# Reshaping a minibinder for a YgjP-like metallopeptidase domain

The target, a bacterial YgjP-like metallopeptidase domain-containing protein: MAEQQQKSDFKKRVRYWAEKLEVKVVWLGVRPMRNKWASCSTNGHLNFNTELLELDRDLWDYVIVHELLHFFVPNHGKLWKSLMRAHLGDYEKMEERVLKKGRERGRPDFRHRQGHRLP

The starting binder, 73 residues long: MSPLDEVERLVLEEIAYYAFLDRHGAAPPFYDEDGEEIEFSSSAERRAYYRRQLRNLRRLLRLIRRLRRRARR

Backbone model:
């Protein structure tokens, strides 16, 4: 089915970035989530919201790299921003598109997680 | 300066910052990904957090240096 192909493609993209960033992903899930696009535990468990599969594929990279960099950096400070720019270039436009998609899906329950706000 | 040059500079600054905090026992506020202040139950727990950040940053520094060498070829 198309959804299983999309999920497979997404997981391949996660593993591509994990290898490039030398991050060990202990467990990788794609599942429904409330109020966030992704989460990462200190144990290396990585989860992504199934709604990401409906996004343009260039936005996949933004969400994936955003989460993987938290294996190195706990916040969205200057270092995190510098890493995002180094790997994705003008990531702020991708960020705007992801946030807009979250708002378009309605209530705050689909809101992109902003726990990594500017310090 | 290339993007990776800027990253390495910032990594070194962050390492120096956490090393200073650990050496001097400083206790500034830290925030999780939700923006909530991280509460440490003890000085030992706080120092473990600093040392974990240093370990992660040193790992990142090695990666950045490898990527920079690759980019020079």
């Amino acid at each position: 089915m198309a959804e299983q192909q999309q999920k497979s493609d997404f997981k391949k993209r996660v593993r591509y970035w994990a290898e490039k960033l030398e991050v060990k992903v202990v467990w990788l899930g794609v599942r429904p989530m409330r109020n966030k696009w992704a989460s990462c535990s200190t144990n290396g468990h990585l989860n992504f919201n199934t709604e990401l599969l409906e996004l343009d594929r260039d936005l996949w990279d933004y969400v994936i790299v955003h989460e993987l960099l938290h294996f190195f950096v706990p916040n969205h400070g200057k270092l995190w921003k510098s890493l995002m720019r180094a790997h994705l270039g003008d990531y702020e436009k991708m960020e705007e598109r992801v946030l807009k998609k979250g708002r378009e899906r309605g209530r705050p329950d689909f809101r992109h997680r902003q726990g990594h706000r500017l310090p | 300066m290339s993007p990776l040059d800027e990253v390495e500079r910032l990594v070194l600054e962050e390492i120096a910052y956490y090393a200073f905090l650990d050496r001097h026992g400083a206790a500034p506020p830290f925030y999780d990904e939700d923006g909530e202040e991280i509460e440490f139950s003890s000085s030992a727990e706080r120092r473990a957090y600093y040392r974990r950040q240093l370990r992660n940053l040193r790992r990142l520094l090695r990666l950045i240096r490898r990527l920079r060498r690759r980019a020079r070829r």

The site centred on target F72, L79 and L83, a hydrophobic patch near L21, E22, H87 and the loop holding P74. The binder laid two helices against it, while its connecting loop reached target R113. All structures and binding effects here are model predictions, not experimental findings.

1. D34→T/R59→L/L63→M. Binder D34 grazed target R113 and G115, R59 lay against F72, and L63 against L21 and E22. Next to the starting design, this mutant was predicted to bind far worse. M63 kept its partners, but L59 hardly reached F72, T34 had no steady contact, and binder E33 lost its salt bridge to target R113. Arginine's long stem may have covered the aromatic ring better than leucine could.

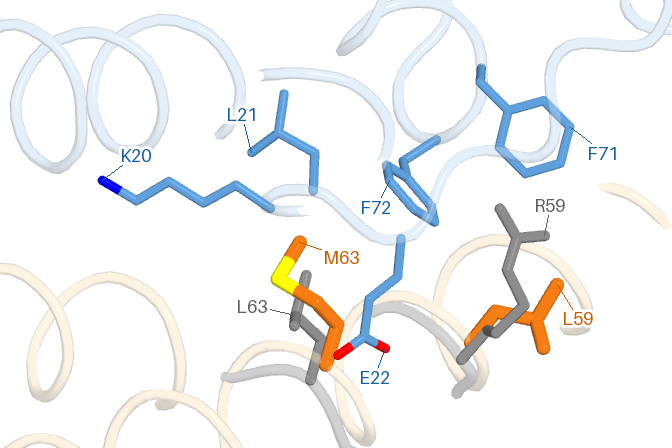
L63→M and R59→L near target L21, E22 and F72, with old side chains gray, new ones orange and target residues blue. These views use one predicted model apiece and draw its polar contacts as dashes; some don't hold up in repeat predictions, and the text doesn't count them.

2. V11→T/E33→K. Binder V11 rested on target L79, while E33 paired with R113 but sat near the like-charged E67. The modelled interface was plausibly more stable, and this became the running best. T11 only brushed L79, which binder L60 now reached. K33 lay against target H70 and formed a backbone-to-backbone hydrogen bond with P74. Removing the repulsion may have let the loop settle.

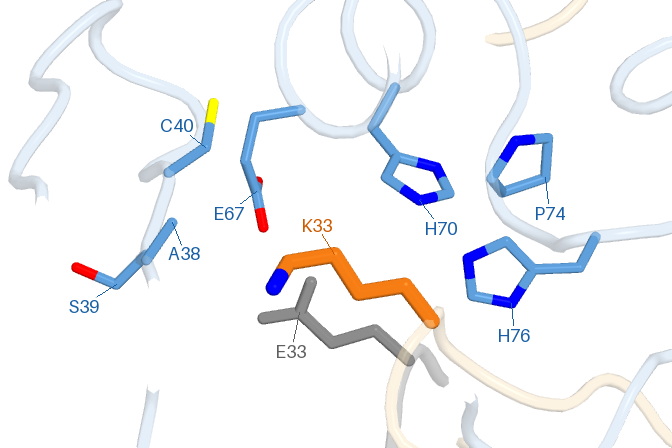
E33→K near target E67, H70, P74 and H76.

3. E6→I/Q53→M/L60→F. Binder E6 formed a salt bridge with target R85, Q53 skimmed P74, and L60 nestled among F72, L79 and L83. Predicted binding fell sharply, and the binder could not be placed with confidence. Phenylalanine may have been too bulky for the leucine's slot, though there were no reliable contacts to check.

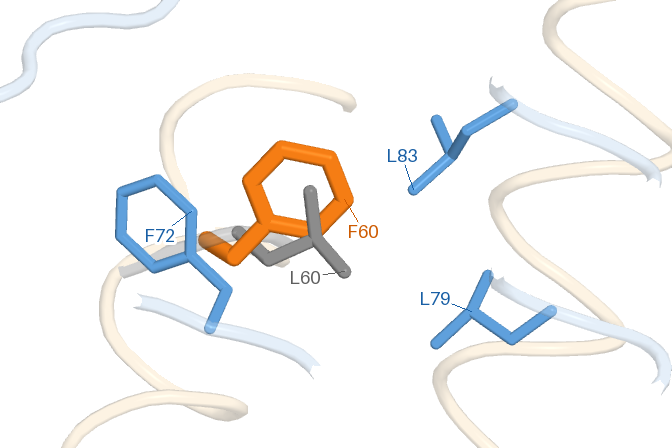
L60→F beside target F72, L79 and L83.

4. E6→R/Y17→F/I38→V. Binder E6 paired with target R85, Y17 leaned on R117, and I38 had no regular partner. With these in place, computed binding stayed about level, and the running best stood. R6 just grazed target S82, and neither F17 nor V38 held a contact. The two lost interactions were apparently dispensable.

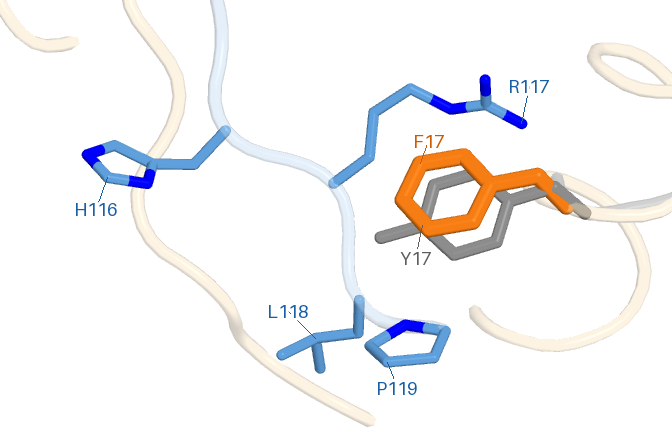
Y17→F near target H116 and R117.

5. Y17→F/P29→E. Binder Y17 lay on target R117, and P29 had no stable contact. Predicted affinity was essentially flat, so neither mutation was kept. F17 shifted onto target H116, E29 brushed H116 and R117, and binder E14 lost its salt bridge to R117. This edge of the site seemed to accept several arrangements.

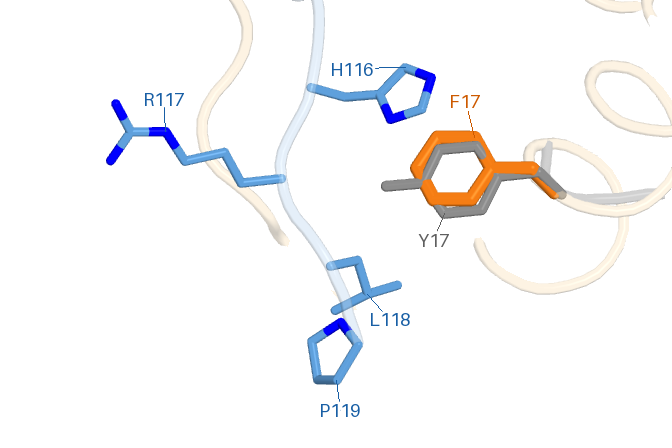
Y17→F alongside target H116, R117 and L118.

6. E14→D/G35→S. Binder E14 made a salt bridge with target R117, and G35 lightly touched R113. The mutant was expected to bind about as well as the running best, which stayed. The shorter D14 lost the bridge and only skimmed target L79, while S35 found no partner. Again, pairing with R117 looked optional.

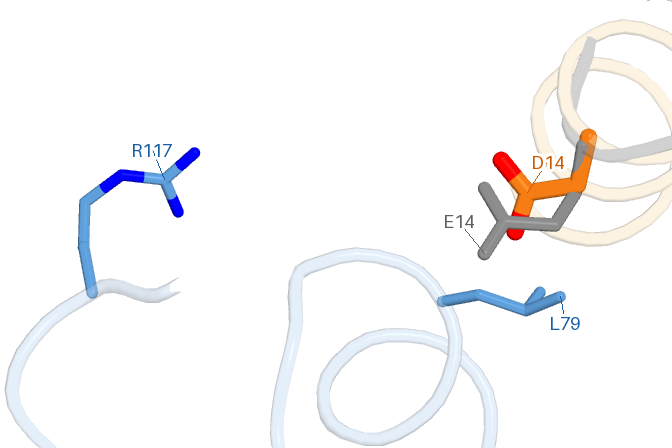
E14→D with target L79 and R117.

7. E6→R/Y17→F/L67→Q. Binder E6 bridged to target R85, Y17 rested on R117, and L67 scarcely met H87. The predicted interface was plausibly more stable, giving a new running best. R6 and F17 made little contact, but Q67 hydrogen-bonded to target H87, and binder R59 gained a hydrogen bond to the backbone of target F71. Mutant 4 had carried the first two mutations without benefit, which pointed to glutamine, whose amide suits a polar histidine.

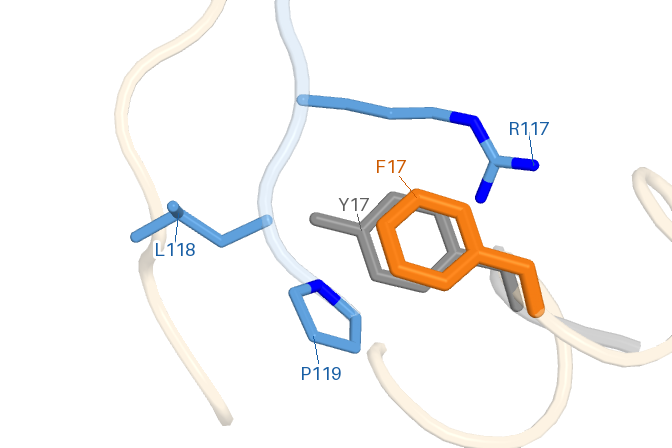
Y17→F near target R117, L118 and P119.

8. E14→P/Y31→Q/E36→I. Binder E14 now lay against target L79, Y31 grazed P74 and N75, and E36 had no lasting contact. The predicted change in binding was a decrease. P14 hardly touched L79, Q31 and I36 added nothing, and binder R59 lost its bond to target F71. Proline lacks the backbone hydrogen a helix needs, so it may have distorted the first helix.

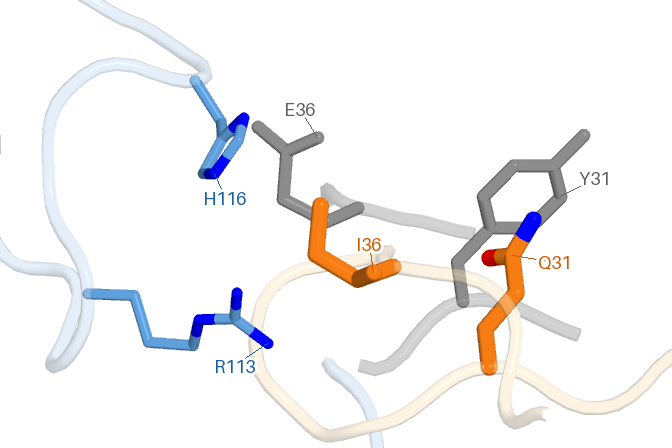
Y31→Q and E36→I with target R113 and H116.

9. E36→N/Q53→M/L60→F. Binder E36 was free of steady contacts, Q53 sat on target P74, and L60 on F72, L79 and L83. With these mutations, modelled binding dropped steeply, and no trustworthy pose emerged. Mutant 3 shared M53 and F60, which cast suspicion on that pair. Crowding at 60 seemed likelier, but the two were never separated.

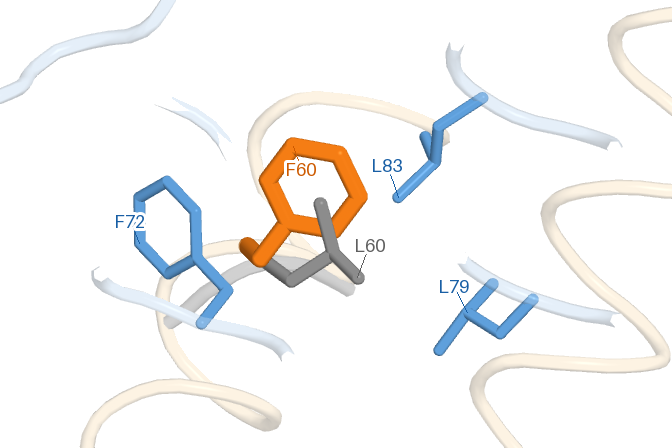
L60→F among target F72, L79 and L83.

10. Q53→E/N56→D. Binder Q53 rested on target P74, while N56 lay against F72 and hydrogen-bonded to the backbone of F71. Computed affinity went far down. E53 stayed on P74, but D56 barely reached F71 or F72. Aspartate cannot donate a hydrogen bond as asparagine does, and two new negative charges were probably costly beside a hydrophobic surface.

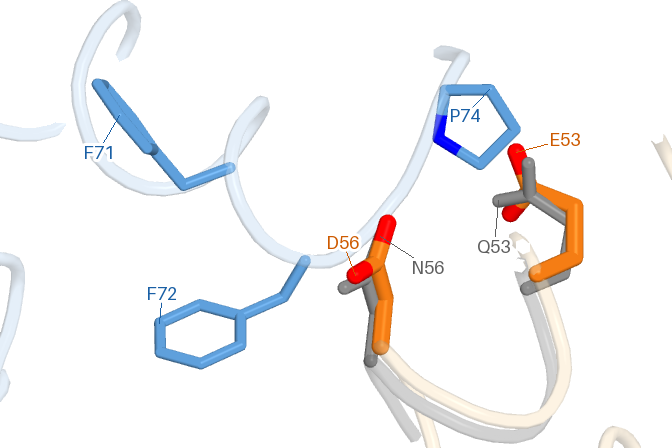
N56→D and Q53→E near target F71, F72 and P74.

11. L4→Y/R6→K/Y18→F. These binder residues made only glancing contact with target A86, S82 and P74, respectively. Against the running best, the mutant was predicted to bind worse. Y4 and K6 kept their light touches, F18 lost its own, and binder R59 gained a hydrogen bond to the backbone of target E22. The contacts did not explain the decline.

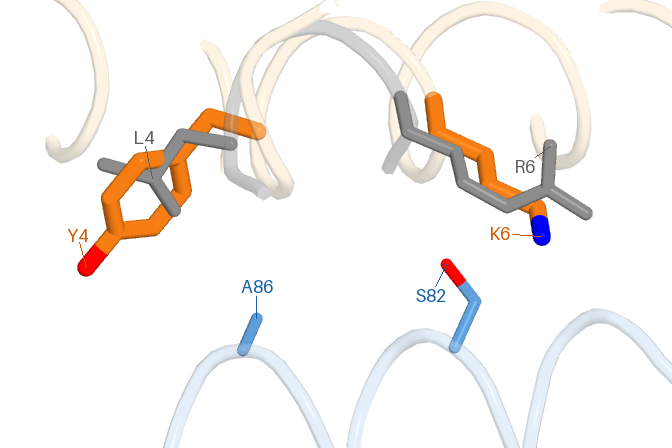
R6→K and L4→Y beside target S82 and A86.

12. T11→V/P29→K/E36→L. Binder T11 skimmed target L79, and the two loop residues had no regular partners. The modelled interface was plausibly as stable as before, and the running best stood. V11 regained L79, but binder L60 lost it, and R59 lost its bond to target F71. K29 and L36 found no partners. Restoring valine made little apparent difference, hinting that K33 had driven the gain in mutant 2.

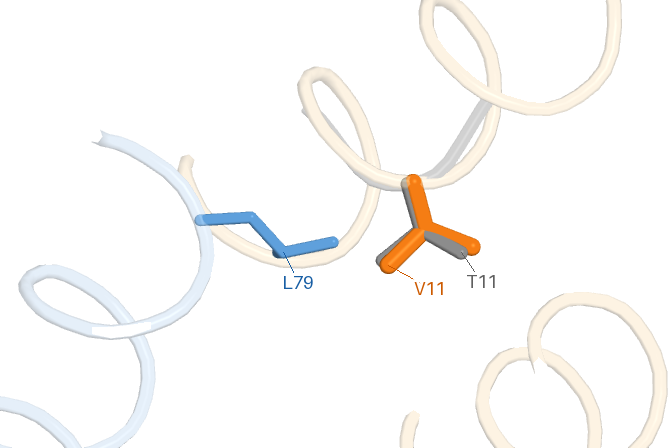
T11→V next to target L79.

13. L10→I/L63→N/R70→Q. Binder L10 lay on target K78 and L79, L63 spanned L21, E22 and F72, and R70 brushed E22. Predicted binding decreased. I10 kept its contacts, Q70 had none, and N63 held only E22. Binder Q67 lost its bond to target H87, although binder E13 gained a salt bridge with K78. A small polar residue at 63 probably left hydrophobic surface uncovered.

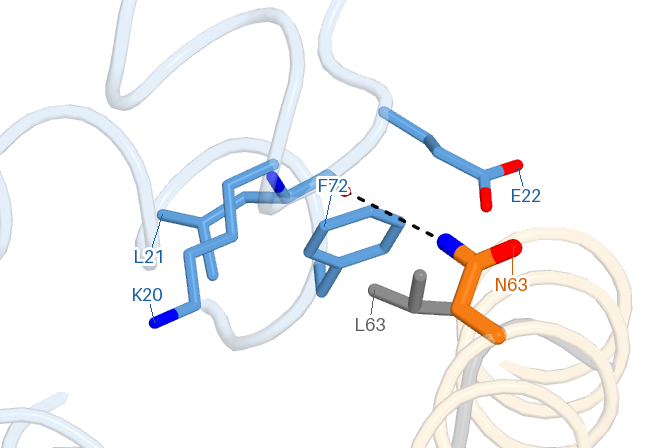
L63→N near target L21, E22 and F72.

14. V7→I/E14→P/K33→R. Binder V7 sat on target S82 and L83, E14 on L79, and K33 on H70, with backbone hydrogen bonds to P74 and H76. With these changes, expected binding fell a long way. I7 kept its partners, while P14 only grazed L79. R33 paired with target E67 but lost both backbone bonds, and binder P3, R59 and L63 each shed a contact. Such scattered losses suggested a shifted binder, perhaps from proline in the helix.

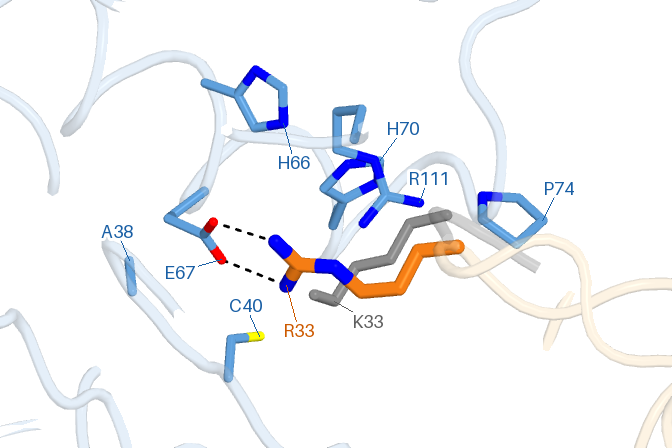
K33→R near target E67, H70 and P74.

15. P28→F/N56→Y/Q67→A. Binder P28 had no steady partner, N56 engaged target F71 and F72, and Q67 bonded to H87. Predicted affinity was down heavily, with no dependable placement of the binder. Tyrosine may have been too large at 56, and alanine could not supply glutamine's hydrogen bond, but neither effect was isolated.

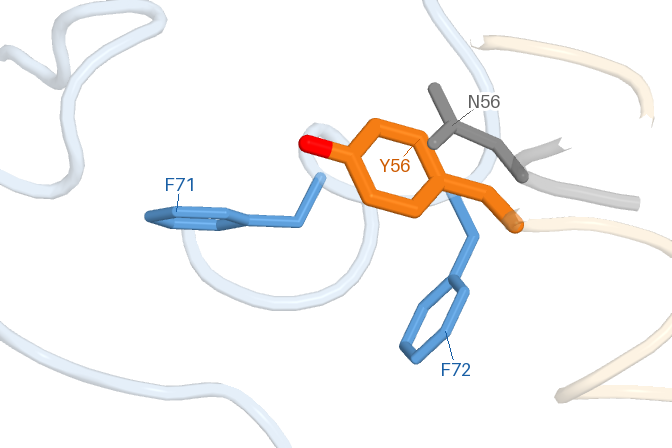
N56→Y beside target F71 and F72.

16. K33→R/N56→R/Q67→M. Binder K33 held target H70, P74 and H76, N56 met F71 and F72, and Q67 bonded to H87. This mutant was computed to bind worse than the running best. R33 gained a salt bridge to target E67 but lost H76, R56 made only faint contacts, and M67 lay on H87 without a hydrogen bond. Binder R59, L60 and L63 also lost contacts, so the salt bridge apparently could not offset a loosened second helix.

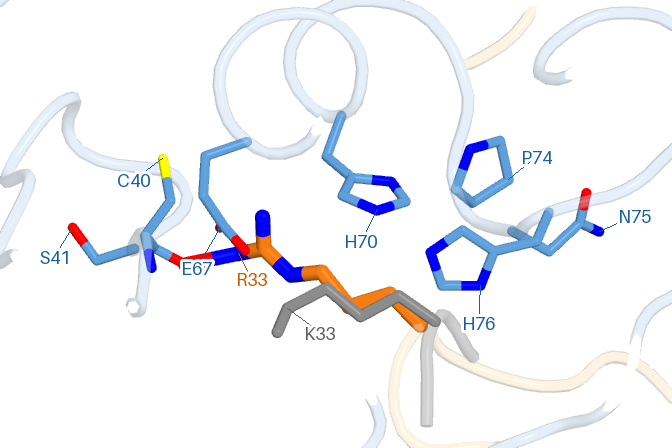
K33→R with target E67, H70, P74 and H76.

17. P3→R/F17→Y. Binder P3 rested on target A86, and F17 had no stable contact. The predicted interface was about as stable as before, so neither mutation was kept. R3 lay along target R85 and A86, bonding to the R85 backbone, and Y17 returned to R117. Binder K33 traded its bond with target H76 for a salt bridge to E67, and R59 let go of F71. Gains and losses may have cancelled.

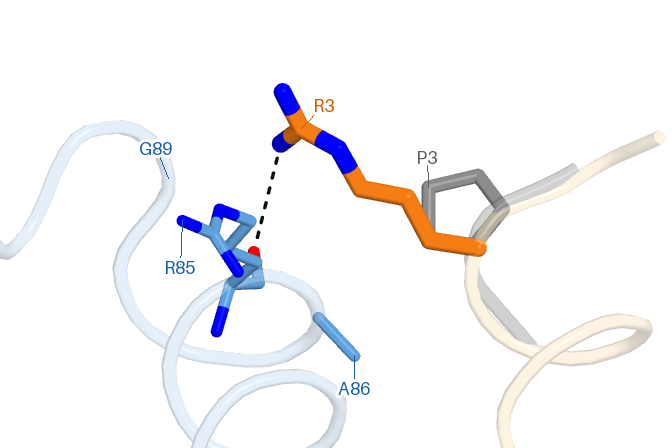
P3→R near target R85, A86 and G89.

18. F20→Y/F30→L/R73→Q. None of these binder residues touched the target consistently. With all three in place, predicted binding rose, making this the running best. The new side chains had no steady contacts either, leaving the gain unexplained, though an effect on the binder's own shape was possible.

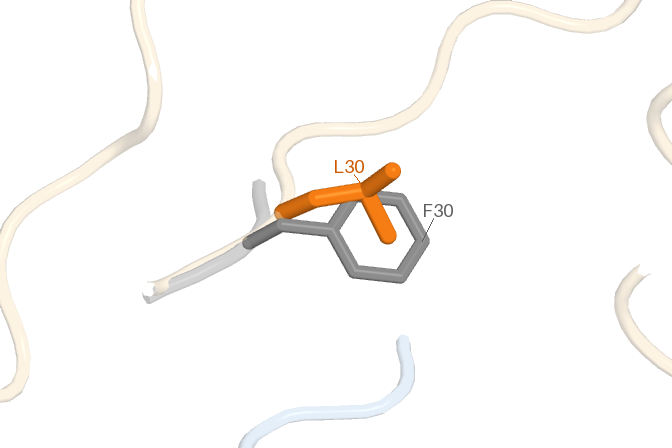
F30→L, with no target residue close enough to be drawn.

Mutant 18 was the overall best and was predicted to bind far better than the start. It carried E6→R/V11→T/Y17→F/F20→Y/F30→L/E33→K/L67→Q/R73→Q, and its interface was modelled with confidence.

The final binder: MSPLDRVERLTLEEIAFYAYLDRHGAAPPLYDKDGEEIEFSSSAERRAYYRRQLRNLRRLLRLIRRQRRRARQ

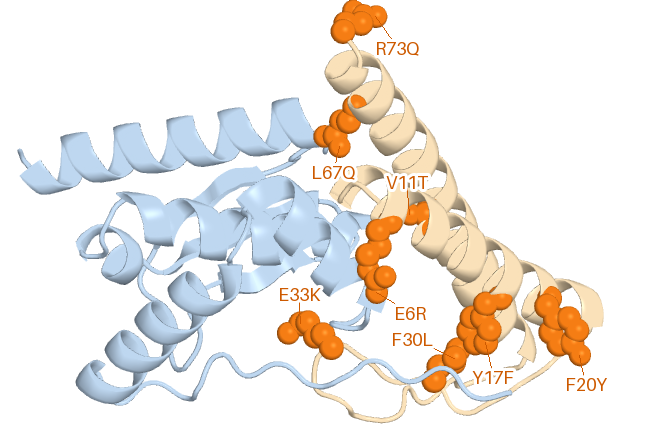
The whole final complex, with the target pale blue, the binder pale orange and side chains that differ from the start as orange spheres.

For this target, the predictions favored moderately sized hydrophobic side chains on the central patch: binder V7 and L10 around target L79 and L83, L60 among F72, L79 and L83, and L63 across L21 and F72. Around them, they favored neutral amides at binder 53, 56 and 67, facing target P74, F72 and H87, with arginines at 59 over F72 and at 66 opposite E22. In the loop, lysine at 33 suited the surface near target E67 and H70, with its backbone bonded to P74 and H76. Salt bridges to target R85 and R117 appeared optional.

Because mutations always came in groups, the cautions are inferences. The predictions argued against proline at binder 14, arginine at 33, the M53/F60 pair, charge or bulk at 56, and a small polar residue at 63.